# Side-chain substitutions in a minibinder against a bacterial effector-binding domain

Target, a bacterial transcription activator effector binding domain-containing protein from the Terrabacteria group: MPYKATIVDLPDLRLMVSRASEFPGGLKAAWDGLESRLSSLKGRKFYGVSRYEGSQVAYFTGVEPLSDEEVTALGLPTMMVKGGKHARAKLLDWPNHTDKIGQIFGELTRDFPMDPTGWALEYYRSQSELHLLMPLAGPKA

Starting binder, 80 residues: MSLWMAIIELLSALFVFYIMLYMNLRPYFLAQGMSEEEADEEIEEIAEEIEEYFREAVEYILERLEEEGSGDEWDSDESN

Predicted structure:
């Protein structure tokens, strides 16, 4: 299926986060815990933030804060996700195209050099727009 | 947990499984002496099994979302 992967240079991103205690069994509690701290989903931008650390998966659920005041008021841990070059695939009408994510991953890993030490991002921008963002490796050290 | 967050949770699990397959398991297969073609075939087979597991759950949630009209509006959709 046609998707158009692009290389983007992301800014650093600050998120209020909830860490999953384990994968996959901790994901529900982490997302539920994050959602329970918000008065409403309206207008919010959600992120999945993940990478392997050895044989374990580090997973943070995240939400973009509305303001510094919200960060202080909620007292949630925050995380700074380093920006830089990412391969981005936009998935429009994403709830109806979840079966395409595997194909997108296969193509991205074949077309671009992935950085296994960077954070992979799922950017749930809206009910209709999801970005898959995979960090790119620099030149071989 | 709202229906939107439930589908996000399912996708988060699915996404990380794909990371595991392509960033961890595939390199492991190659290190064990598999050709790239053999490794890709194994990865694709596992991916299909994972997708089968999640498809029914995803379809169920999508049906609920359509029937309820997204009552817990996350909606940053600019309808015009």
């Amino acid at each position: 299926m046609p998707y158009k992967a692009t290389i983007v240079d992301l800014p650093d991103l600050r998120l209020m986060v909830s860490r999953a205690s384990e994968f996959p069994g901790g994901l529900k509690a982490a997302w539920d815990g994050l959602e329970s701290r918000l008065s409403s989903l309206k207008g919010r931008k959600f992120y999945g933030v993940s990478r392997y650390e050895g044989s374990q998966v580090a997973y943070f659920t995240g939400v973009e804060p509305l303001s510094d005041e919200e960060v202080t008021a909620l007292g949630l841990p925050t995380m700074m996700v380093k920006g830089g070059k990412h391969a981005r695939a936009k998935l429009l009408d994403w709830p109806n195209h979840t079966d395409k994510i595997g194909q997108i991953f296969g193509e991205l890993t074949r077309d671009f050099p992935m950085d296994p030490t960077g954070w992979a991002l799922e950017y749930y921008r809206s009910q209709s727009e999801l970005h898959l963002l995979m960090p790119l490796a620099g030149p071989k050290a | 947990m709202s229906l939107w967050m439930a589908i996000i949770e399912l996708l988060s699990a699915l996404f990380v499984f794909y990371i595991m397959l392509y960033m961890n398991l595939r390199p492991y297969f190659l290190a064990q002496g598999m050709s790239e073609e053999e490794a890709d075939e194994e990865i694709e087979e596992i991916a299909e099994e994972i997708e089968e597991y999640f498809r029914e759950a995803v379809e169920y949630i999508l049906e609920r979302l359509e029937e309820e009209g997204s009552g817990d509006e996350w909606d940053s959709d600019e309808s015009n």

The site combines target helices, which carry W31, E35, W94 and F105, with strands carrying F46, Y52, Y59, E122 and Y124. The binder lays its first helix across this surface, and loops near both ends of its chain add contacts. Structures and binding effects are all computed, not measured, and may be mistaken. Each candidate is built from, and compared with, the current lead, initially the starting binder.

## 1. Candidate N24->G

N24->G is predicted to give a stronger binder. In the binder's first helix, N24 rests against target Y52, which glycine scarcely reaches. Binder M23 now meets Y52, while I19 and M20 gain target V57. Removing the side chain may let these hydrophobic neighbours settle closer. The substitution is carried forward.

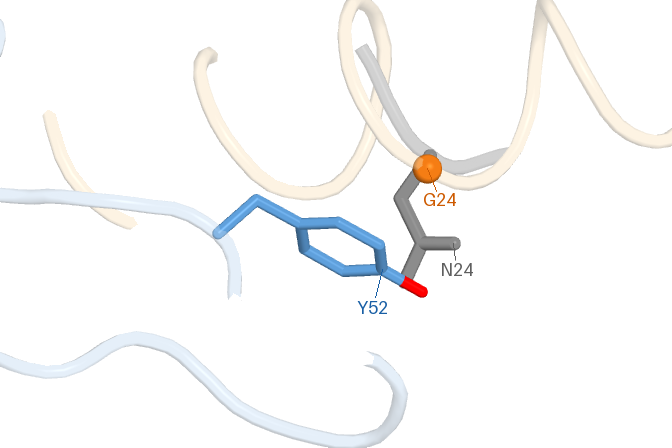
N24->G beside target Y52, with the old side chain in gray, the new in orange and target residues in blue. Throughout, dashed lines are the polar contacts of just the one model drawn; some don't hold up in repeat predictions, and the text doesn't count them.

## 2. Candidate W4->L

The W4->L variant loses predicted affinity. Near the start of the first helix, binder W4 lies against target W94, P95 and Q127; leucine keeps only P95 and Q127. Binder S2 also loses a hydrogen bond to target E35. The smaller side chain probably covers this patch less well than the indole ring. W4 stays.

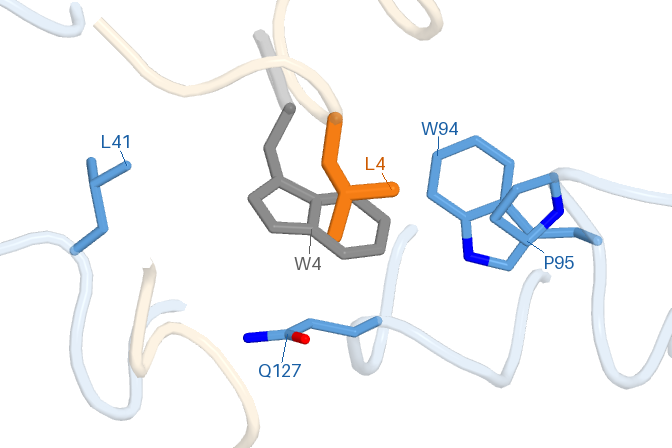
W4->L with target L41, W94, P95 and Q127.

## 3. Candidate I7->L, S12->D, G24->L

With I7->L, S12->D and G24->L, the binder is predicted to bind far less tightly than the current lead. Binder L7 adds target P95 to its W94 contact. D12 retains serine's hydrogen bond to target W31 and adds bonds to Y59 and Y124, but brings a negative charge close to target E122. L24 restores bulk against target Y52, and binder I19 and M20 lose target V57. Charge repulsion and renewed crowding are both plausible causes, and none of the substitutions is kept.

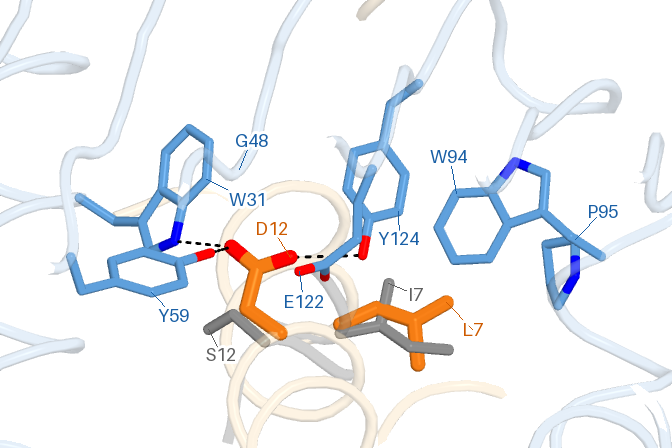
S12->D and I7->L with target W31, Y59, W94, P95, E122 and Y124.

## 4. Candidate E9->Y, I19->F, S76->D

Should E9->Y, I19->F and S76->D be adopted, the target is expected to be held more tightly. Binder Y9 covers the same target residues as glutamate, L27, K28 and W31, with a less polar surface. F19 keeps isoleucine's contacts with target Y52, V57 and F105 and extends to R51, A120 and M134. In the binder's tail, D76 settles against target K42 and G43, where serine made little contact and an acid may suit the lysine. Fuller packing at position 19 is an attractive explanation, but the contributions cannot be separated. All three enter the current lead.

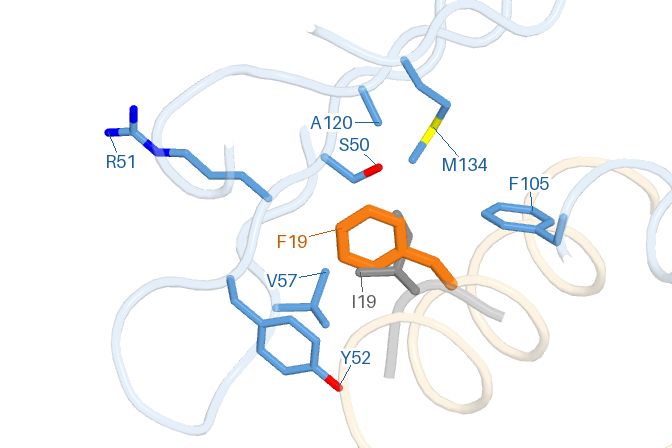
I19->F with target S50, R51, Y52, V57, F105, A120 and M134.

## 5. Candidate F15->I, V16->T, I43->V

F15->I, V16->T and I43->V together leave a weaker binder in the prediction. Midway along the first helix, binder I15 keeps target F105, E122 and L132 but trades A120 for I101. T16 preserves valine's contacts with target F23 and Y59, and binder position 43, in the second helix, has no lasting contact in either form. Replacing the flat ring at 15 with a branched side chain is the likeliest cost, though it is not isolated. The current lead is unchanged.

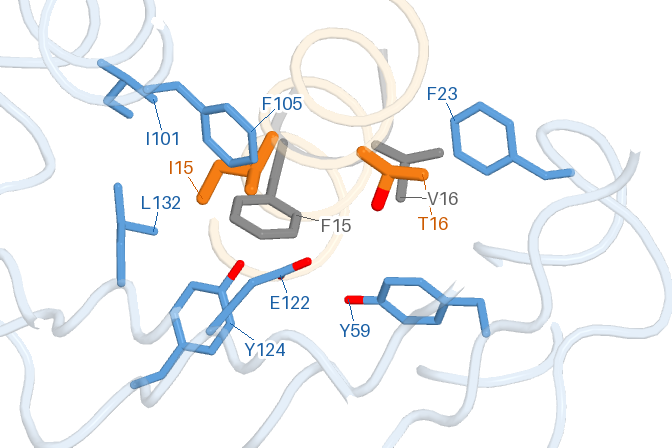
F15->I and V16->T with target F23, Y59, I101, F105, E122 and L132.

## 6. Candidate M5->E

The M5->E variant suffers a large loss of predicted affinity. Binder M5, in the first helix, lies against target W31, E35 and F46. Glutamate gives up that packing, touches target L41 instead and sits near the like charge of E35. Binder M1 also loses target W31 and D32. Lost hydrophobic contact and repulsion probably act together, and M5 is retained.

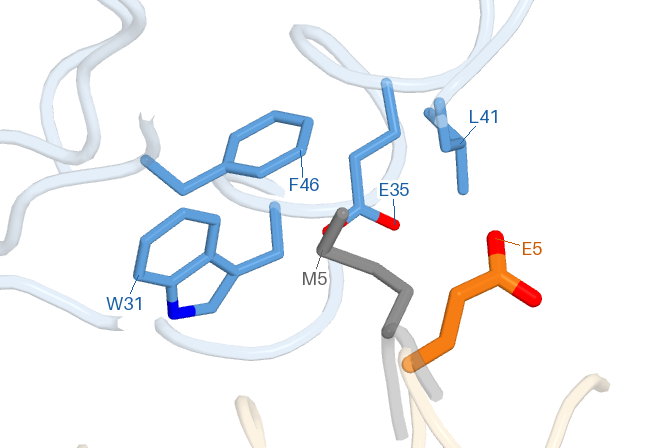
M5->E with target W31, E35, L41 and F46.

## 7. Candidate W74->H

The W74->H variant is modelled as binding far less tightly than the current lead. From the binder's tail loop, W74 nestles among target L41, F46, W94, Y124, S126 and Q127, and hydrogen-bonds with G43, R44 and Q127. Histidine holds no persistent contact. Its smaller, more polar ring appears unable to secure the loop, so even the backbone bonds disappear. W74 remains.

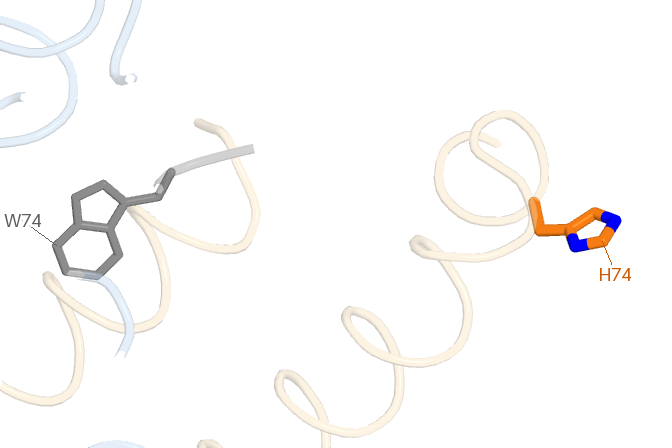
W74->H, with the old binder laid onto the new pose and no target residue near enough to draw.

## 8. Candidate S79->D

If S79->D is adopted, the target should be held about equally tightly, according to the prediction. Neither serine nor aspartate at this position, near the binder's C terminus, engages the target consistently. The added charge seems to have no stable partner, and it is not carried forward.

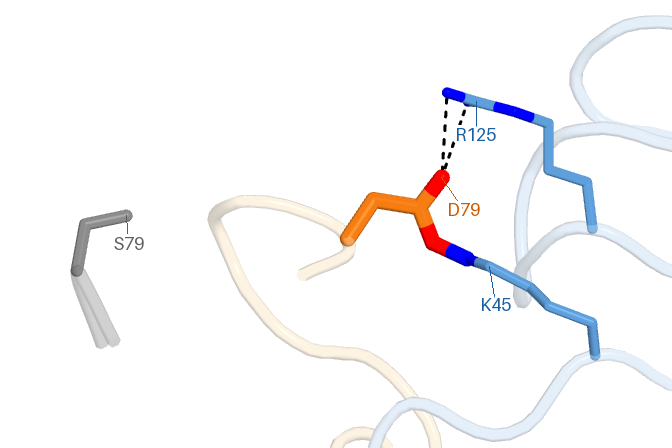
S79->D with target K45 and R125, the old binder laid onto the new pose.

## 9. Candidate S12->M, F15->M, L62->K

S12->M, F15->M and L62->K yield a much weaker predicted binder. Binder M12 spreads over target L27, W31, Y59, T61 and Y124, but lacks the hydrogen bonds to W31 and Y124 seen with serine. M15 loses target A120 while gaining I101 and L130. In the second helix, K62 exchanges leucine's packing on target P95 for a hydrogen bond to N96. Touching more residues need not mean a better fit: position 12 may need to stay small, although any of these changes could contribute. The set is dropped.

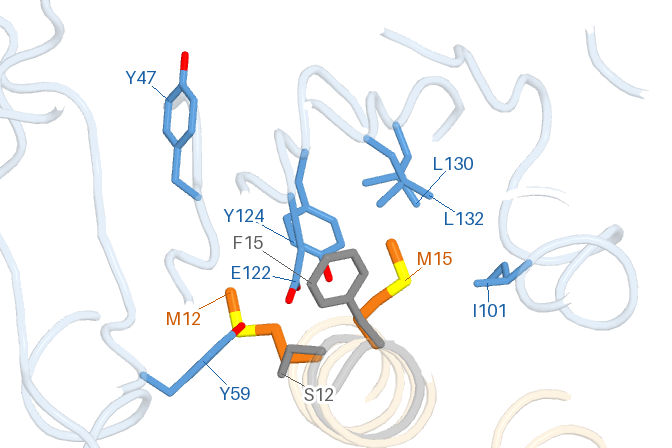
S12->M and F15->M with target Y59, I101, E122, Y124, L130 and L132.

## 10. Candidate M5->E, F19->L, D75->N

The variant carrying M5->E, F19->L and D75->N loses much of its predicted affinity. Binder E5 again approaches target E35. L19 retains target V57 and F105 and gains S50, but releases R51, Y52, A120 and M134. In the tail, N75 lacks the hydrogen bonds that aspartate makes to target Q127. Because M5->E alone produces a large loss, the result says little about the other two substitutions. None is adopted.

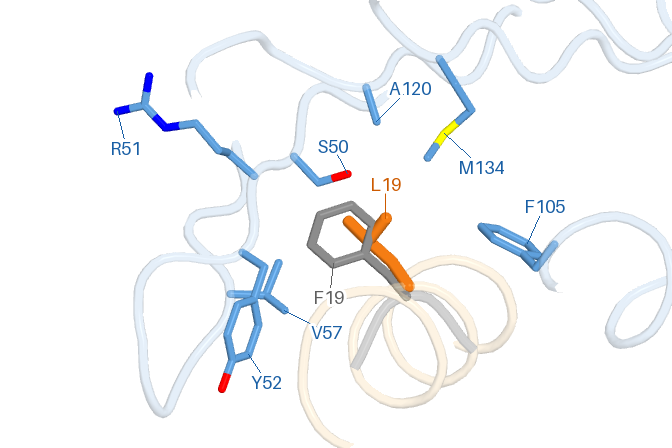
F19->L with target S50, R51, Y52, V57, F105, A120 and M134.

## 11. Candidate M1->N, E73->Q, D75->M

With M1->N, E73->Q and D75->M, computed binding is less tight than for the current lead. Binder M1 covers target K28, W31 and D32 and bonds to D32 through its backbone, whereas the shorter, polar N1 only grazes D32 and E35. Binder position 73 stays peripheral. M75 loses the hydrogen bonds to target Q127, and neighbouring W74 loses its backbone bond with target G43. Loosening at either end of the binder could explain the result, and the current lead stands.

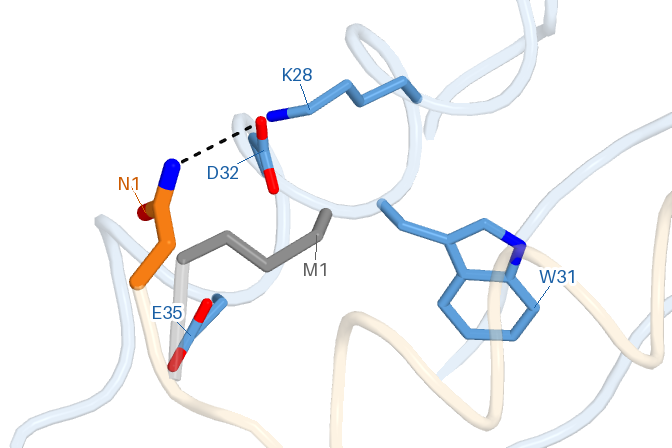
M1->N with target K28, W31, D32 and E35.

## 12. Candidate V16->T

Should V16->T be adopted alone, the predicted hold on the target stays about the same. Threonine resembles valine in shape and meets the same target residues, F23 and Y59, although binder F19 loses target V57. The hydroxyl appears tolerated, which points to F15->I as the more likely liability in candidate 5. V16 is kept.

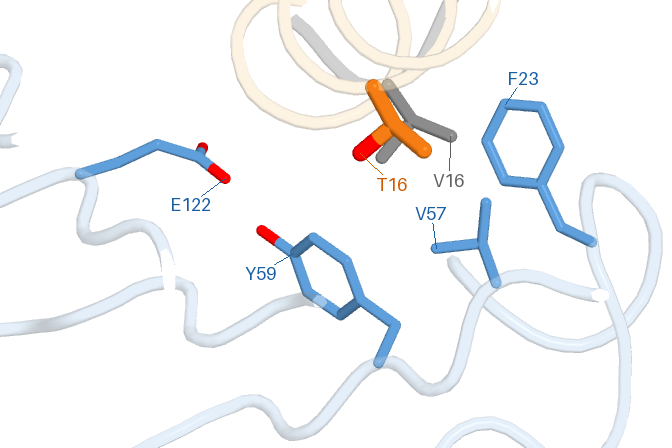
V16->T with target F23, V57, Y59 and E122.

## 13. Candidate I7->L

I7->L leaves a binder predicted to be about equally good. Binder L7 keeps target W94 and adds P95, while binder V58 shifts from P95 to target T98. Either isomer seems to suit this hydrophobic patch. The loss in candidate 3 therefore more probably arises from S12->D or G24->L, although that comparison uses an earlier lead. I7 stays.

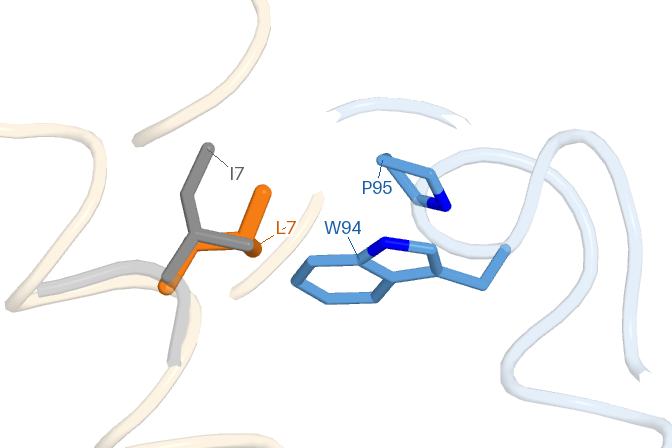
I7->L with target W94 and P95.

## 14. Candidate S2->T

The S2->T variant roughly keeps its predicted affinity. In the binder's N-terminal loop, threonine preserves serine's backbone and side-chain hydrogen bonds to target E35 and adds packing against E35 and L41. The shared hydroxyl presumably explains the tolerance, while the extra methyl brings no evident benefit. S2 is retained.

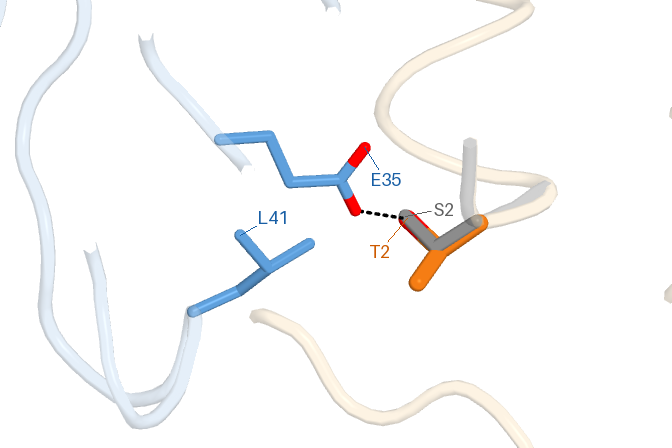
S2->T with target E35 and L41.

## 15. Candidate S2->F, L11->T, D75->L

The variant with S2->F, L11->T and D75->L is expected to bind less tightly than the current lead. Binder F2 lies against target E35 and L41 but keeps only the backbone bond to E35. In the first helix, T11 holds target W94 and Y124 yet falls short of T98 and L130, which leucine reaches. L75 trades the bonds to target Q127 for a backbone bond with G43. Each substitution removes an interaction, so the cost may be shared, and none is carried forward.

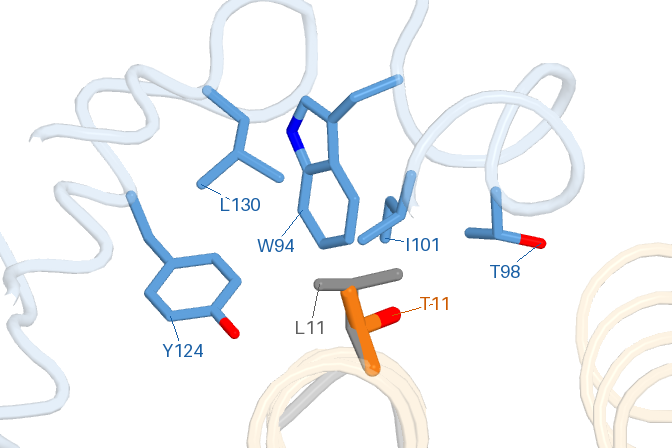
L11->T with target W94, T98, I101, Y124 and L130.

## 16. Candidate M5->L, I7->V, E73->S

If M5->L, I7->V and E73->S are adopted, the target is predicted to be held more weakly. Binder L5 keeps methionine's partners, target W31, E35 and F46, and adds L41. V7 still meets target W94, and S73 remains as peripheral as glutamate. These contacts do not explain the loss. The current lead is retained.

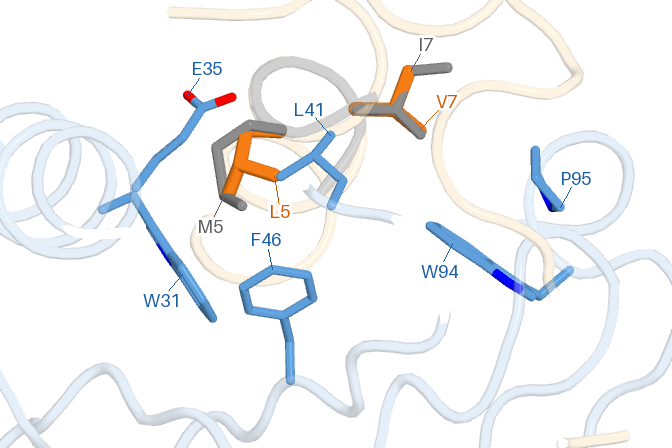
M5->L and I7->V with target W31, E35, L41, F46, W94 and P95.

## 17. Candidate W4->F, I8->V, R55->N

W4->F, I8->V and R55->N give a weaker binder in the model. Binder F4 loses target P95 and, lacking an indole NH, the hydrogen bond to Q127. The shorter V8 keeps target W31, W94 and Y124 but no longer reaches F46. In the second helix, N55 bonds to target T98 and contacts D99, both of which arginine only skims. Smaller side chains at 4 and 8 plausibly outweigh that gain, in keeping with W4->L. The substitutions are not adopted.

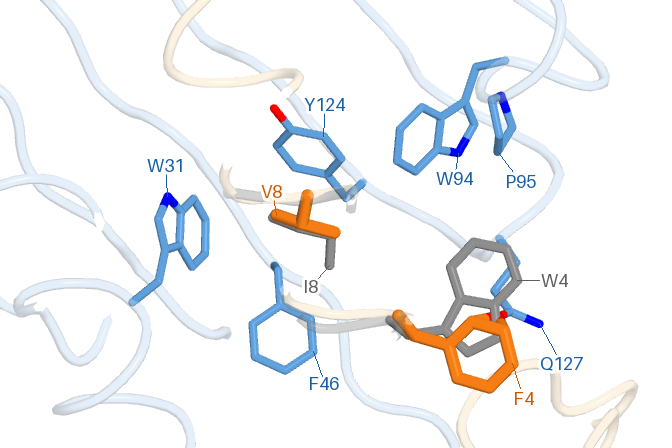
I8->V and W4->F with target W31, F46, W94, P95, Y124 and Q127.

## Final design and target preferences

The best design is candidate 4, which carries N24->G, E9->Y, I19->F and S76->D. It is predicted to bind far better than the starting binder, with a confidently modelled interface.

Final binder: MSLWMAIIYLLSALFVFYFMLYMGLRPYFLAQGMSEEEADEEIEEIAEEIEEYFREAVEYILERLEEEGSGDEWDDDESN

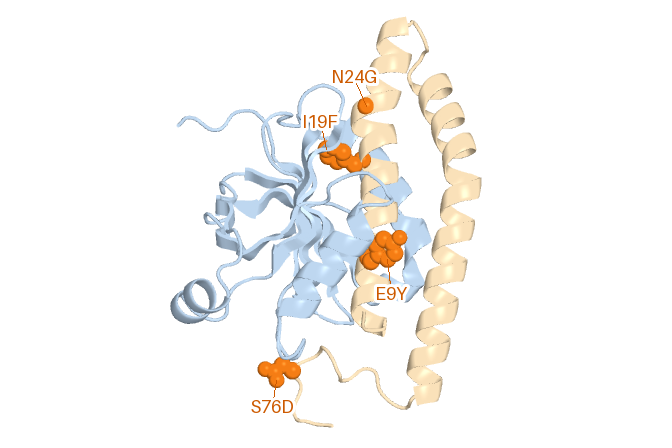
The final complex, with the target in pale blue, the binder in pale orange and side chains that differ from the start as orange spheres.

The predictions favor a largely hydrophobic helix face supported by a tail loop. Single substitutions give the clearest guidance on binder positions: tryptophan at 74 among target L41, F46, W94 and Y124; methionine at 5 against target W31 and F46; tryptophan at 4 beside target P95 and Q127; and glycine at 24 near target Y52.

Combined substitutions suggest, less firmly, aromatic rings at binder positions 9, 15 and 19, full-sized aliphatic side chains at 8 and 11, and a small, uncharged hydrogen-bonding residue at 12. They are also consistent with keeping binder M1, and D75 for its bonds to target Q127. There is predicted latitude for threonine at binder positions 2 and 16, leucine at 7 and aspartate at 79.

The predictions disfavor shrinking either binder tryptophan or placing an acid beside target E35 at position 5. More tentatively, they argue against an acid near target E122 and bulk at binder positions 12 and 24.